# Reading an antibody interface on a GIY-YIG nuclease

The target is a GIY-YIG nuclease family protein from Bacteroidota, possibly a single domain of it.

Target sequence: MEHYYVYIIQSEVDGSFYKGFTTDYLKRLAAHNAGLFTYTSRKIPWKLVYVEELPSTKEALQKEWM

The site combines strands, which display hydrophobic and polar side chains, with a loop that offers backbone groups for hydrogen bonding. The binder is an antibody Fv, made of the variable domains VH and VL.

Starting design: VH: EVKLVESGGGLVKPGGSLKLSCAASGFDLDEYRMSWVRQTADKRLEWVASIIFDIFIYYSGSVKGRFTISRDIARNILYLQMSSLRSEDTAMYYCARITAGLIAEHYWGQGTLVTVSA VL: DVVVTQTPLSLPVSLGDQASISCRSSQSVDPSNINNTLEWYLQKPGQSPKLLIYKASNRASGVPDRFSGSGSGTDFTLKISRVEAEDLGVYYCFQQNLTQFTFGGGTKLEIK

Co-folded model of the target and the binder:
Amino acid sequence: MEHYYVYIIQSEVDGSFYKGFTTDYLKRLAAHNAGLFTYTSRKIPWKLVYVEELPSTKEALQKEWM
Amino acid sequence: EVKLVESGGGLVKPGGSLKLSCAASGFDLDEYRMSWVRQTADKRLEWVASIIFDIFIYYSGSVKGRFTISRDIARNILYLQMSSLRSEDTAMYYCARITAGLIAEHYWGQGTLVTVSA
Amino acid sequence: DVVVTQTPLSLPVSLGDQASISCRSSQSVDPSNINNTLEWYLQKPGQSPKLLIYKASNRASGVPDRFSGSGSGTDFTLKISRVEAEDLGVYYCFQQNLTQFTFGGGTKLEIK
């Protein structure tokens, strides 16, 4: 069974936040810091400040939308 | 550019309720921690509440259970619902975007006055 | 909870004097960590507070170089090398972490 996580990262540049979900939050953080996402690339570096494992894919989509 | 404008303050009796609003422009509320900070007549500053997304919400102990911070992302408005008001809640209430980092930019509104008096 | 103690509460000066304000945190501060940092604000009469110093020692945009911040651990200091009339007001030290903000009691800088 694949596990889903809500993660929150914070920019070291201006303290702003980004929330997402993924099955591999360490790999996703590395991708943000590698500039692979336009939205977050202007505020590199990012640090992980929160992770929560979700009980299902349906709940992951609902939390991300929230 | 960045602007924060508070409204909704006024005179209220103890035990009453009041809802403060903060209209934000020049940035997206959904990207930053947003906070309410109040200043009493003796000039002490007190943090009241902060919100990061709609699920990470923090309150000072003095207001927990009585105040609710919330926001309307579509209208870019931050709210503070105050209930069970007491005389010690009398203060100028500021809406603030307080951040840290390599570039620390802090924005405060002009404040809205709440007076709790019999 | 973090407690921040600021001294003195009132600081009368003559224009041109050096002024020094002390801030002590009940818990160790790491200014380079944006979720455990220390800042200084100035509030002039009739205005909202304005950021003066961030990360303990960095001047905010537009802040004159006569303002300097220093310190580490639990003890921090703000200095003004030559006080000017525009510097009068109330100074606050401010500690922030991810969950809460803590302000010192304030120091009123005033002409004696």

Numbering runs sequentially along each chain, without an antibody numbering scheme. Binder residues carry the prefix VH or VL, and all others belong to the target. The site's strands include Ile8, Gln10, Gly15 to Lys19, Lys47, Val49 and Tyr50, while Glu12 to Asp14 and Lys43 lie in loops.

Every structure and binding outcome here is predicted by computation, and none is measured. Each mutant is compared with the parent sequence, meaning the best design so far.

## CDR-H1 and the surrounding loops

With VH Tyr32Leu + VH Arg33Val, the modelled interface deteriorates sharply. In the parent sequence, VH Tyr32 hydrogen-bonds to Asp14 and Lys43 and rests against Ser16, while VH Arg33 only grazes Phe17. The mutant cannot be placed reliably on the target, so its contacts are unknown. Leucine has no hydroxyl to make those bonds, a plausible cause, although the valine may contribute too.

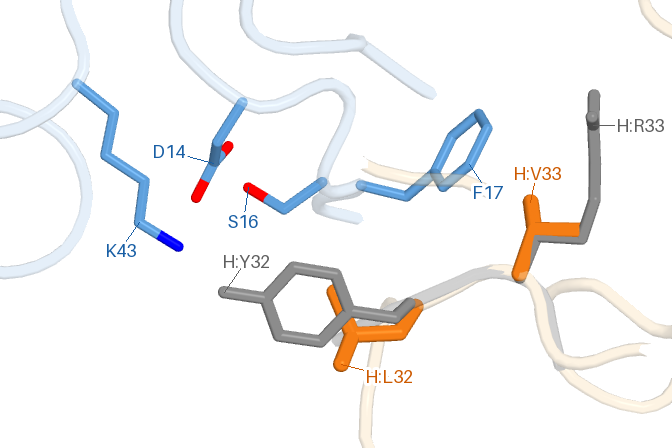
VH Tyr32Leu + VH Arg33Val laid onto the parent's pose near Asp14, Ser16, Phe17 and Lys43, with old side chains gray, new ones orange and target residues blue. The close-ups each come from a single predicted structure, whose polar contacts are dashed; the discussion ignores those that don't recur across predictions.

VH Tyr32Ser is less likely to bind, by the model, and its placement is also uncertain. Here the position is tested alone. Serine keeps a hydroxyl but holds it close to the backbone, which suggests that the tyrosine ring matters both for reaching Asp14 and Lys43 and for covering Ser16.

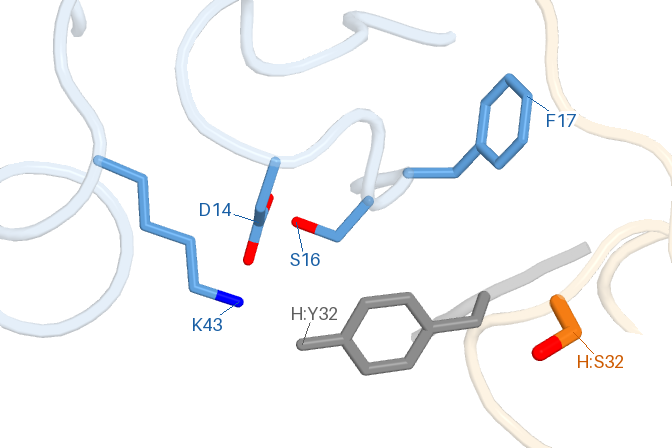
VH Tyr32Ser with target Asp14, Ser16, Phe17 and Lys43.

For VH Arg33Leu + VL Asn35Arg, the modelled interface deteriorates. The mutations remove the arginine that brushes Phe17 and the CDR-L1 asparagine that hydrogen-bonds to Gln10. A long, positive side chain at VL 35 might sit poorly near Lys47, but with no dependable pose and two changes, the cause stays open.

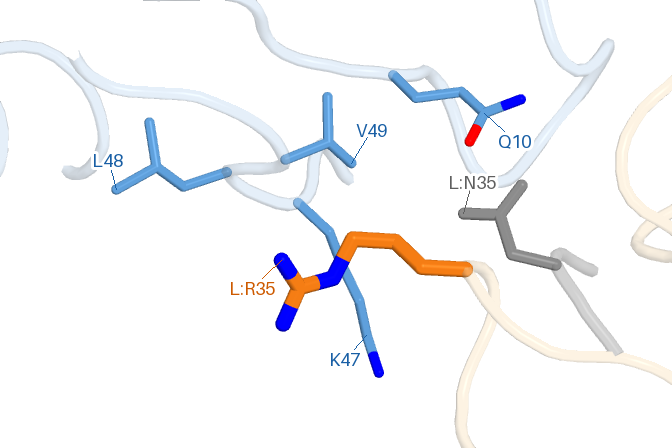
VL Asn35Arg with target Gln10, Lys47, Leu48 and Val49.

Combining VH Tyr32Leu + VL Ile34Leu makes binding less likely, by the model. VL Ile34 normally lies against Gln10 and Lys47, and leucine offers the same greasy character with different branching. No clear binding geometry emerges. Losing the tyrosine could be enough to explain the result, so we learn little about VL 34.

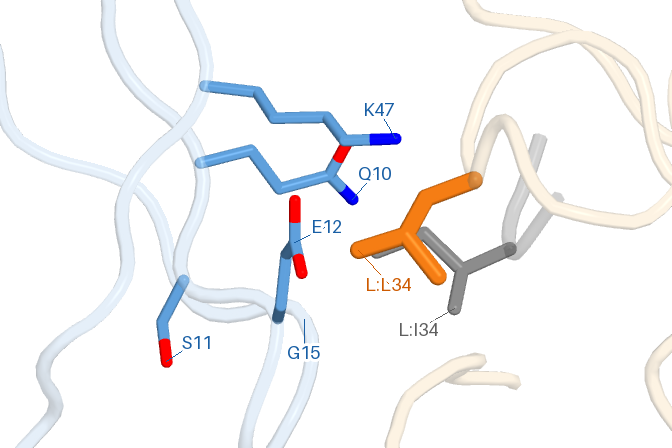
VL Ile34Leu with target Gln10, Glu12 and Lys47.

The modelled interface of VH Tyr32Thr + VH Ile103Val also deteriorates, and its arrangement is unresolved. VH Ile103, in CDR-H3, bonds to Val13 backbone to backbone, which valine could do in principle. Threonine, like serine, is probably too short to span the distance to Asp14 and Lys43, making it the likelier suspect.

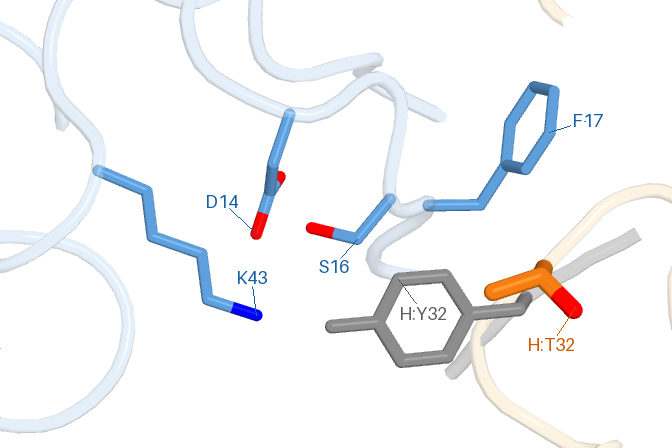
VH Tyr32Thr with target Asp14, Ser16, Phe17 and Lys43.

## The surface around Phe17

VH Ile52Asp + VH Leu102Ile is far less likely to bind, by the model. In the parent sequence, VH Ile52 of CDR-H2 leans on Phe17, and VH Leu102 touches Val13 while its backbone bonds to those of Glu12 and Val13. The mutant has no trustworthy pose. Burying a carboxylate against an aromatic ring is usually costly, and branching nearer the backbone could disturb CDR-H3, so either mutation may be responsible.

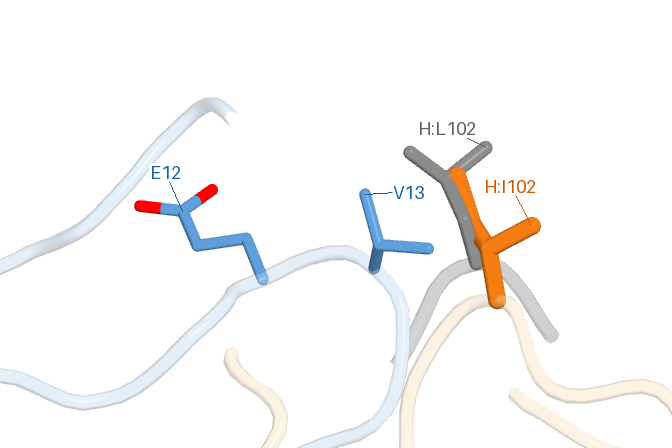
VH Leu102Ile with target Glu12 and Val13.

Under VH Tyr32Gly + VH Phe53Val, the modelled interface deteriorates severely. VH Phe53 normally spreads across Ile8, Phe17, Tyr18 and Lys19. Valine is much shorter, and glycine removes the tyrosine's side chain altogether. The model finds no convincing fit, perhaps because both positions lose their reach at once.

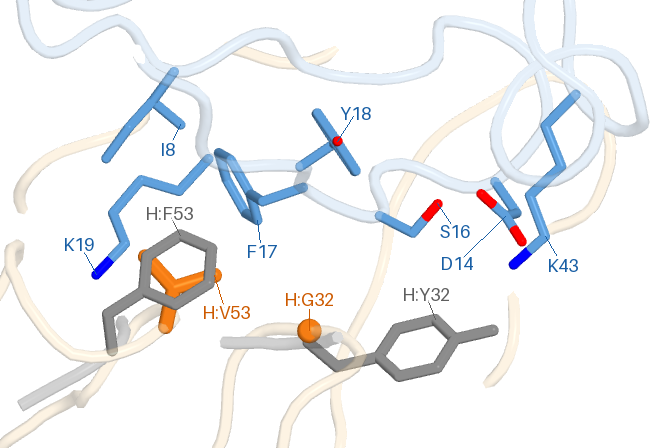
VH Phe53Val + VH Tyr32Gly with target Ile8, Asp14, Ser16, Phe17, Tyr18, Lys19 and Lys43.

VH Arg33Val + VH Phe53Gln lowers the likelihood of binding, by the model, and again leaves the pose in doubt. Glutamine brings a polar amide to the patch around Ile8 and Phe17 and may cover it less well. The arginine could also matter beyond its glancing contact with Phe17, and this pair cannot separate the two effects.

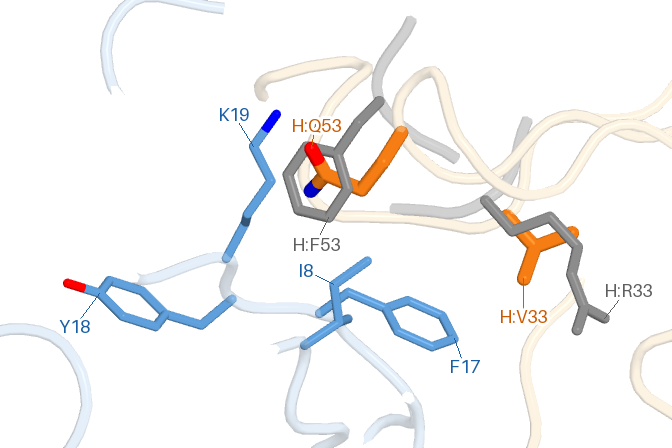
VH Phe53Gln + VH Arg33Val with target Ile8, Phe17, Tyr18 and Lys19.

With VH Glu31Asp + VL Leu98Trp, the modelled interface improves greatly. The shorter acid at VH 31 keeps the backbone bond to Phe17 and the hydrogen bond to Tyr39. In CDR-L3, where leucine touches only Phe17, tryptophan reaches Val49 as well. That broader hydrophobic cover is an attractive explanation, but neither mutation is tested alone. Both are carried forward in the new parent sequence.

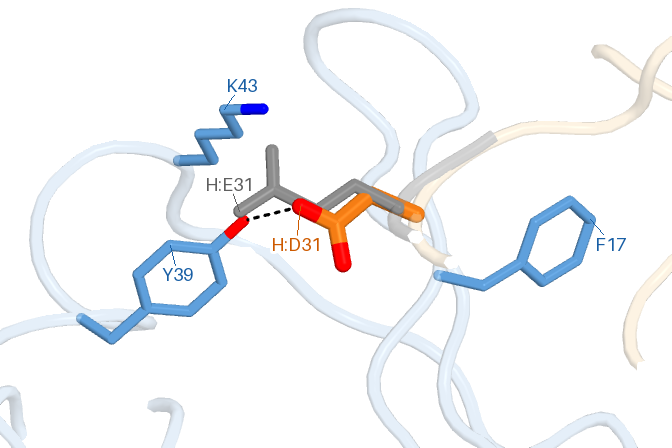
VH Glu31Asp with target Phe17, Tyr39 and Lys43.

## From Asp14 to Val49

VH Tyr32Leu + VH Thr99Ile leaves the Fv much less likely to bind, by the model. VH Thr99, in CDR-H3, hydrogen-bonds to the backbone of Asp14, the residue that VH Tyr32 also engages. Neither replacement has a polar side chain, so Asp14 presumably loses both partners, though the pose is too uncertain to confirm this.

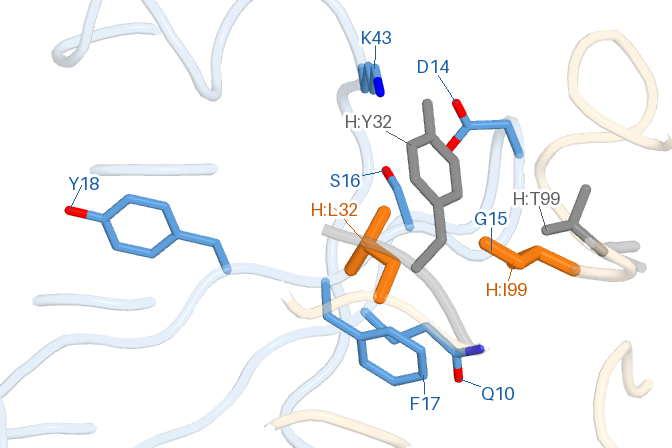
VH Tyr32Leu + VH Thr99Ile laid onto the parent's pose near target Asp14, Gly15, Ser16 and Lys43.

For VH Asp31Leu + VL Trp98Tyr, the modelled interface deteriorates markedly, with no reliable placement. Leucine could retain the backbone bond to Phe17, but it cannot offer Tyr39 a polar side chain. Tyrosine is smaller and more polar than tryptophan and may bridge Phe17 and Val49 less well. Because the same two positions change together again, their roles remain entangled.

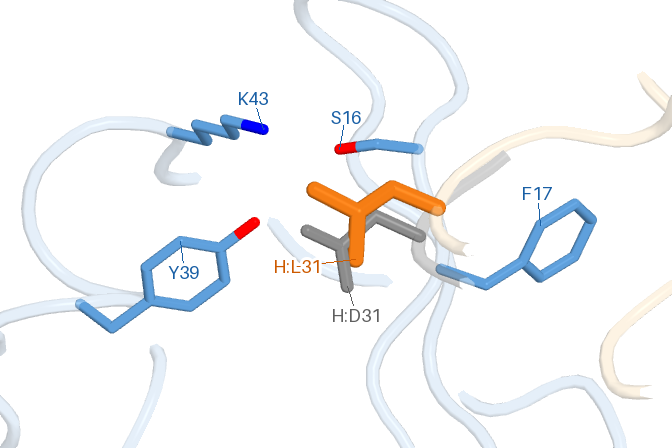
VH Asp31Leu with target Ser16, Phe17, Tyr39 and Lys43.

VH Thr99Lys alone is far less likely to bind, by the model. The hydrogen bond to the Asp14 backbone persists, and the lysine also lies against that residue, so the contacts do not explain the loss. No salt bridge appears: placing a positive charge near an acid does not guarantee a useful pairing.

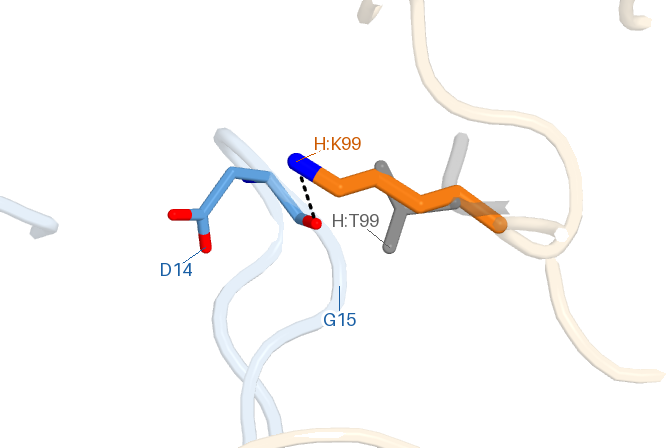
VH Thr99Lys with target Asp14 and Gly15.

After VL Asn35Ile, the modelled interface deteriorates steeply. Isoleucine gains a hydrophobic contact with Val49 but gives up the hydrogen bond to Gln10. Its neighbours suffer too, as VL Asn33 loses its bond to Lys47 and VL Ile34 no longer touches Gln10. The asparagine therefore seems to help hold this stretch of CDR-L1 in place.

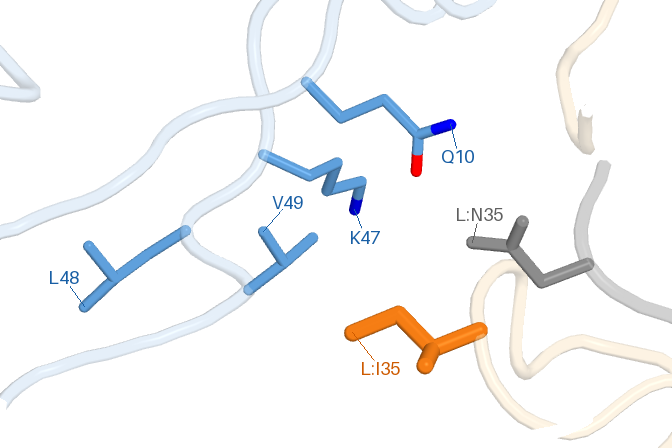
VL Asn35Ile with target Gln10, Lys47, Leu48 and Val49.

## CDR-H2 and the base of CDR-H3

VH Phe53Lys is more likely to bind, by the model. Lysine meets Ile8, Phe17, Tyr18 and Lys19 just as phenylalanine does, while the bond from VL Asn33 to Lys47 disappears, so the contacts do not account for the gain. An aromatic ring is apparently dispensable here. Lysine's hydrocarbon stem, longer than what valine or glutamine offers, may cover the patch while its charge stays in water. This mutation joins the parent sequence.

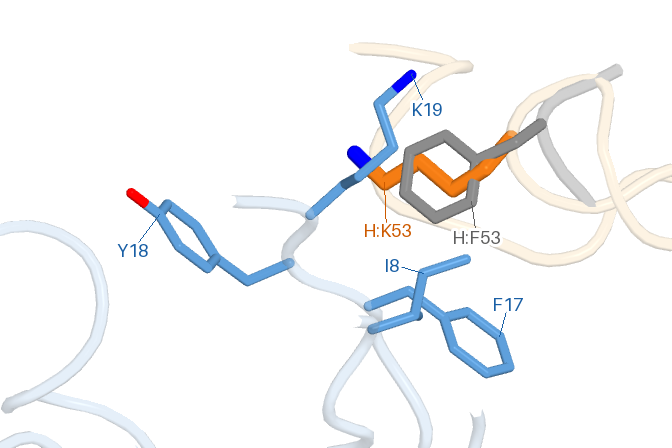
VH Phe53Lys with target Ile8, Phe17, Tyr18 and Lys19.

With VH Ile55Lys + VL Ile34Thr, the modelled interface deteriorates. The lysine keeps isoleucine's contacts with Ile8 and Tyr50, adding a hydrogen bond to Tyr50 and a salt bridge to Glu52. The threonine trades close contact with Gln10 and Lys47 for a hydrogen bond to Lys47, and VH Leu102 loses its packing against Val13. The new polar bonds may not repay the lost packing and the cost of shedding water, but neither mutation can be singled out.

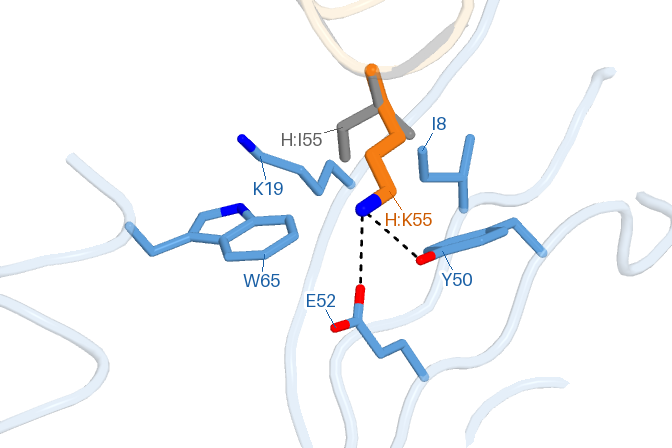
VH Ile55Lys with target Ile8, Lys19, Tyr50, Glu52 and Trp65.

VH Ile55Val + VH Phe56Trp is about as likely to bind as the parent sequence, by the model. Valine still touches Ile8 and Tyr50, and tryptophan extends the contact at VH 56 from Tyr50 to Ile8 and Val49. Meanwhile VH Lys53 loses touch with Tyr18 and Lys19, so gains and losses may cancel. The pair is not carried forward.

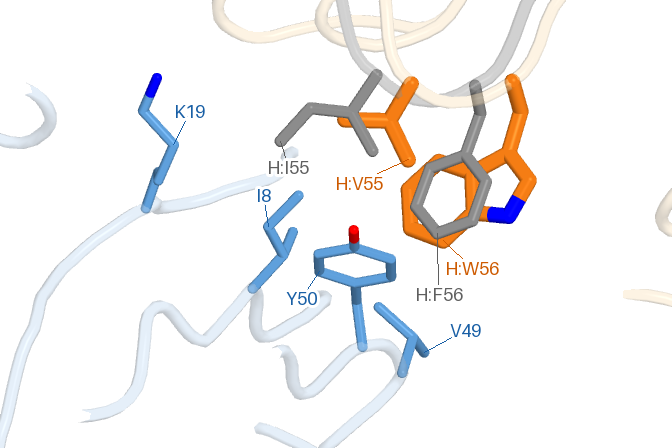
VH Ile55Val + VH Phe56Trp with target Ile8, Lys19, Val49 and Tyr50.

VH Glu105Gln leaves the modelled interface essentially unchanged. Neither residue makes a lasting contact with the target from this CDR-H3 position, which probably explains why removing the charge matters so little. The parent sequence keeps its glutamate.

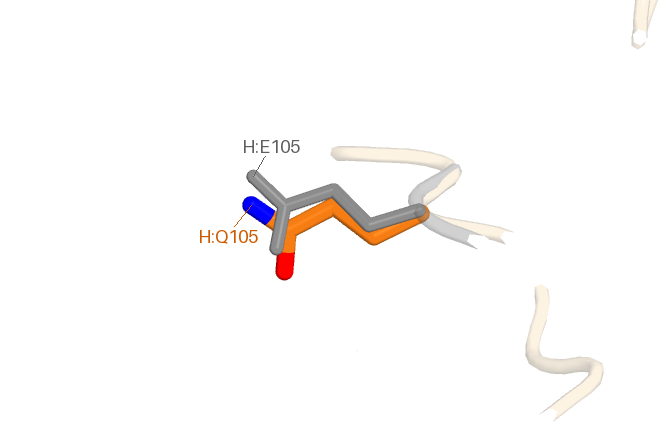
VH Glu105Gln, with no target residue near enough to be drawn.

## What the target asks of a binder

The best design overall carries VH Glu31Asp + VH Phe53Lys + VL Leu98Trp. By the model it is far more likely to bind than the starting design, although confidence in its interface is only moderate.

Final design: VH: EVKLVESGGGLVKPGGSLKLSCAASGFDLDDYRMSWVRQTADKRLEWVASIIKDIFIYYSGSVKGRFTISRDIARNILYLQMSSLRSEDTAMYYCARITAGLIAEHYWGQGTLVTVSA VL: DVVVTQTPLSLPVSLGDQASISCRSSQSVDPSNINNTLEWYLQKPGQSPKLLIYKASNRASGVPDRFSGSGSGTDFTLKISRVEAEDLGVYYCFQQNWTQFTFGGGTKLEIK

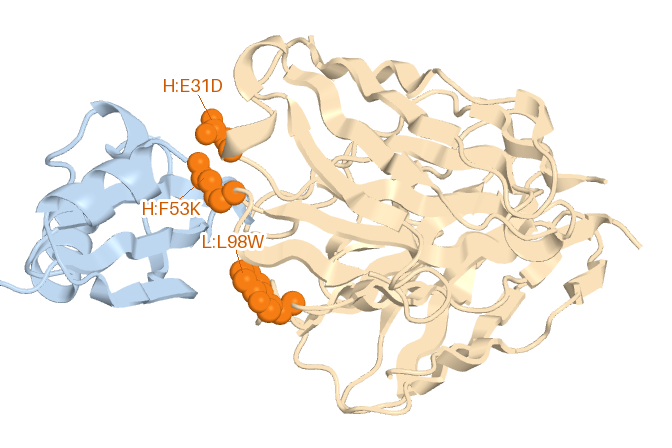
The whole final complex, with the target pale blue, the binder pale orange and side chains that differ from the start shown as orange spheres.

At the polar part of the site, the predictions favor tyrosine at VH 32 to reach Asp14 and Lys43, threonine at VH 99 beside the Asp14 backbone, and asparagine at VL 35 for Gln10. These have the clearest support, since each fares worse when replaced alone. Backbone bonds complete the network, running from VH Asp31 to Phe17 and from VH Ala100, VH Leu102 and VH Ile103 to Gly15, Glu12 and Val13.

Across Ile8, Phe17, Val49 and Tyr50, the predictions favor hydrophobic cover from VH Ile52, VH Ile55, VH Phe56 and VL Trp98, with a long lysine at VH 53 and with VL Ile34 against neighbouring Gln10 and Lys47. The tryptophan is supported only jointly with VH Asp31, whose bond to Tyr39 is absent from the final model.

The predictions argue against shortening VH 32, putting lysine at VH 99 or making VL 35 hydrophobic. More tentatively, they discourage an acid at VH 52 and exchanging hydrophobic packing for extra polar bonds. A new contact should be weighed together with whatever it displaces elsewhere in the interface.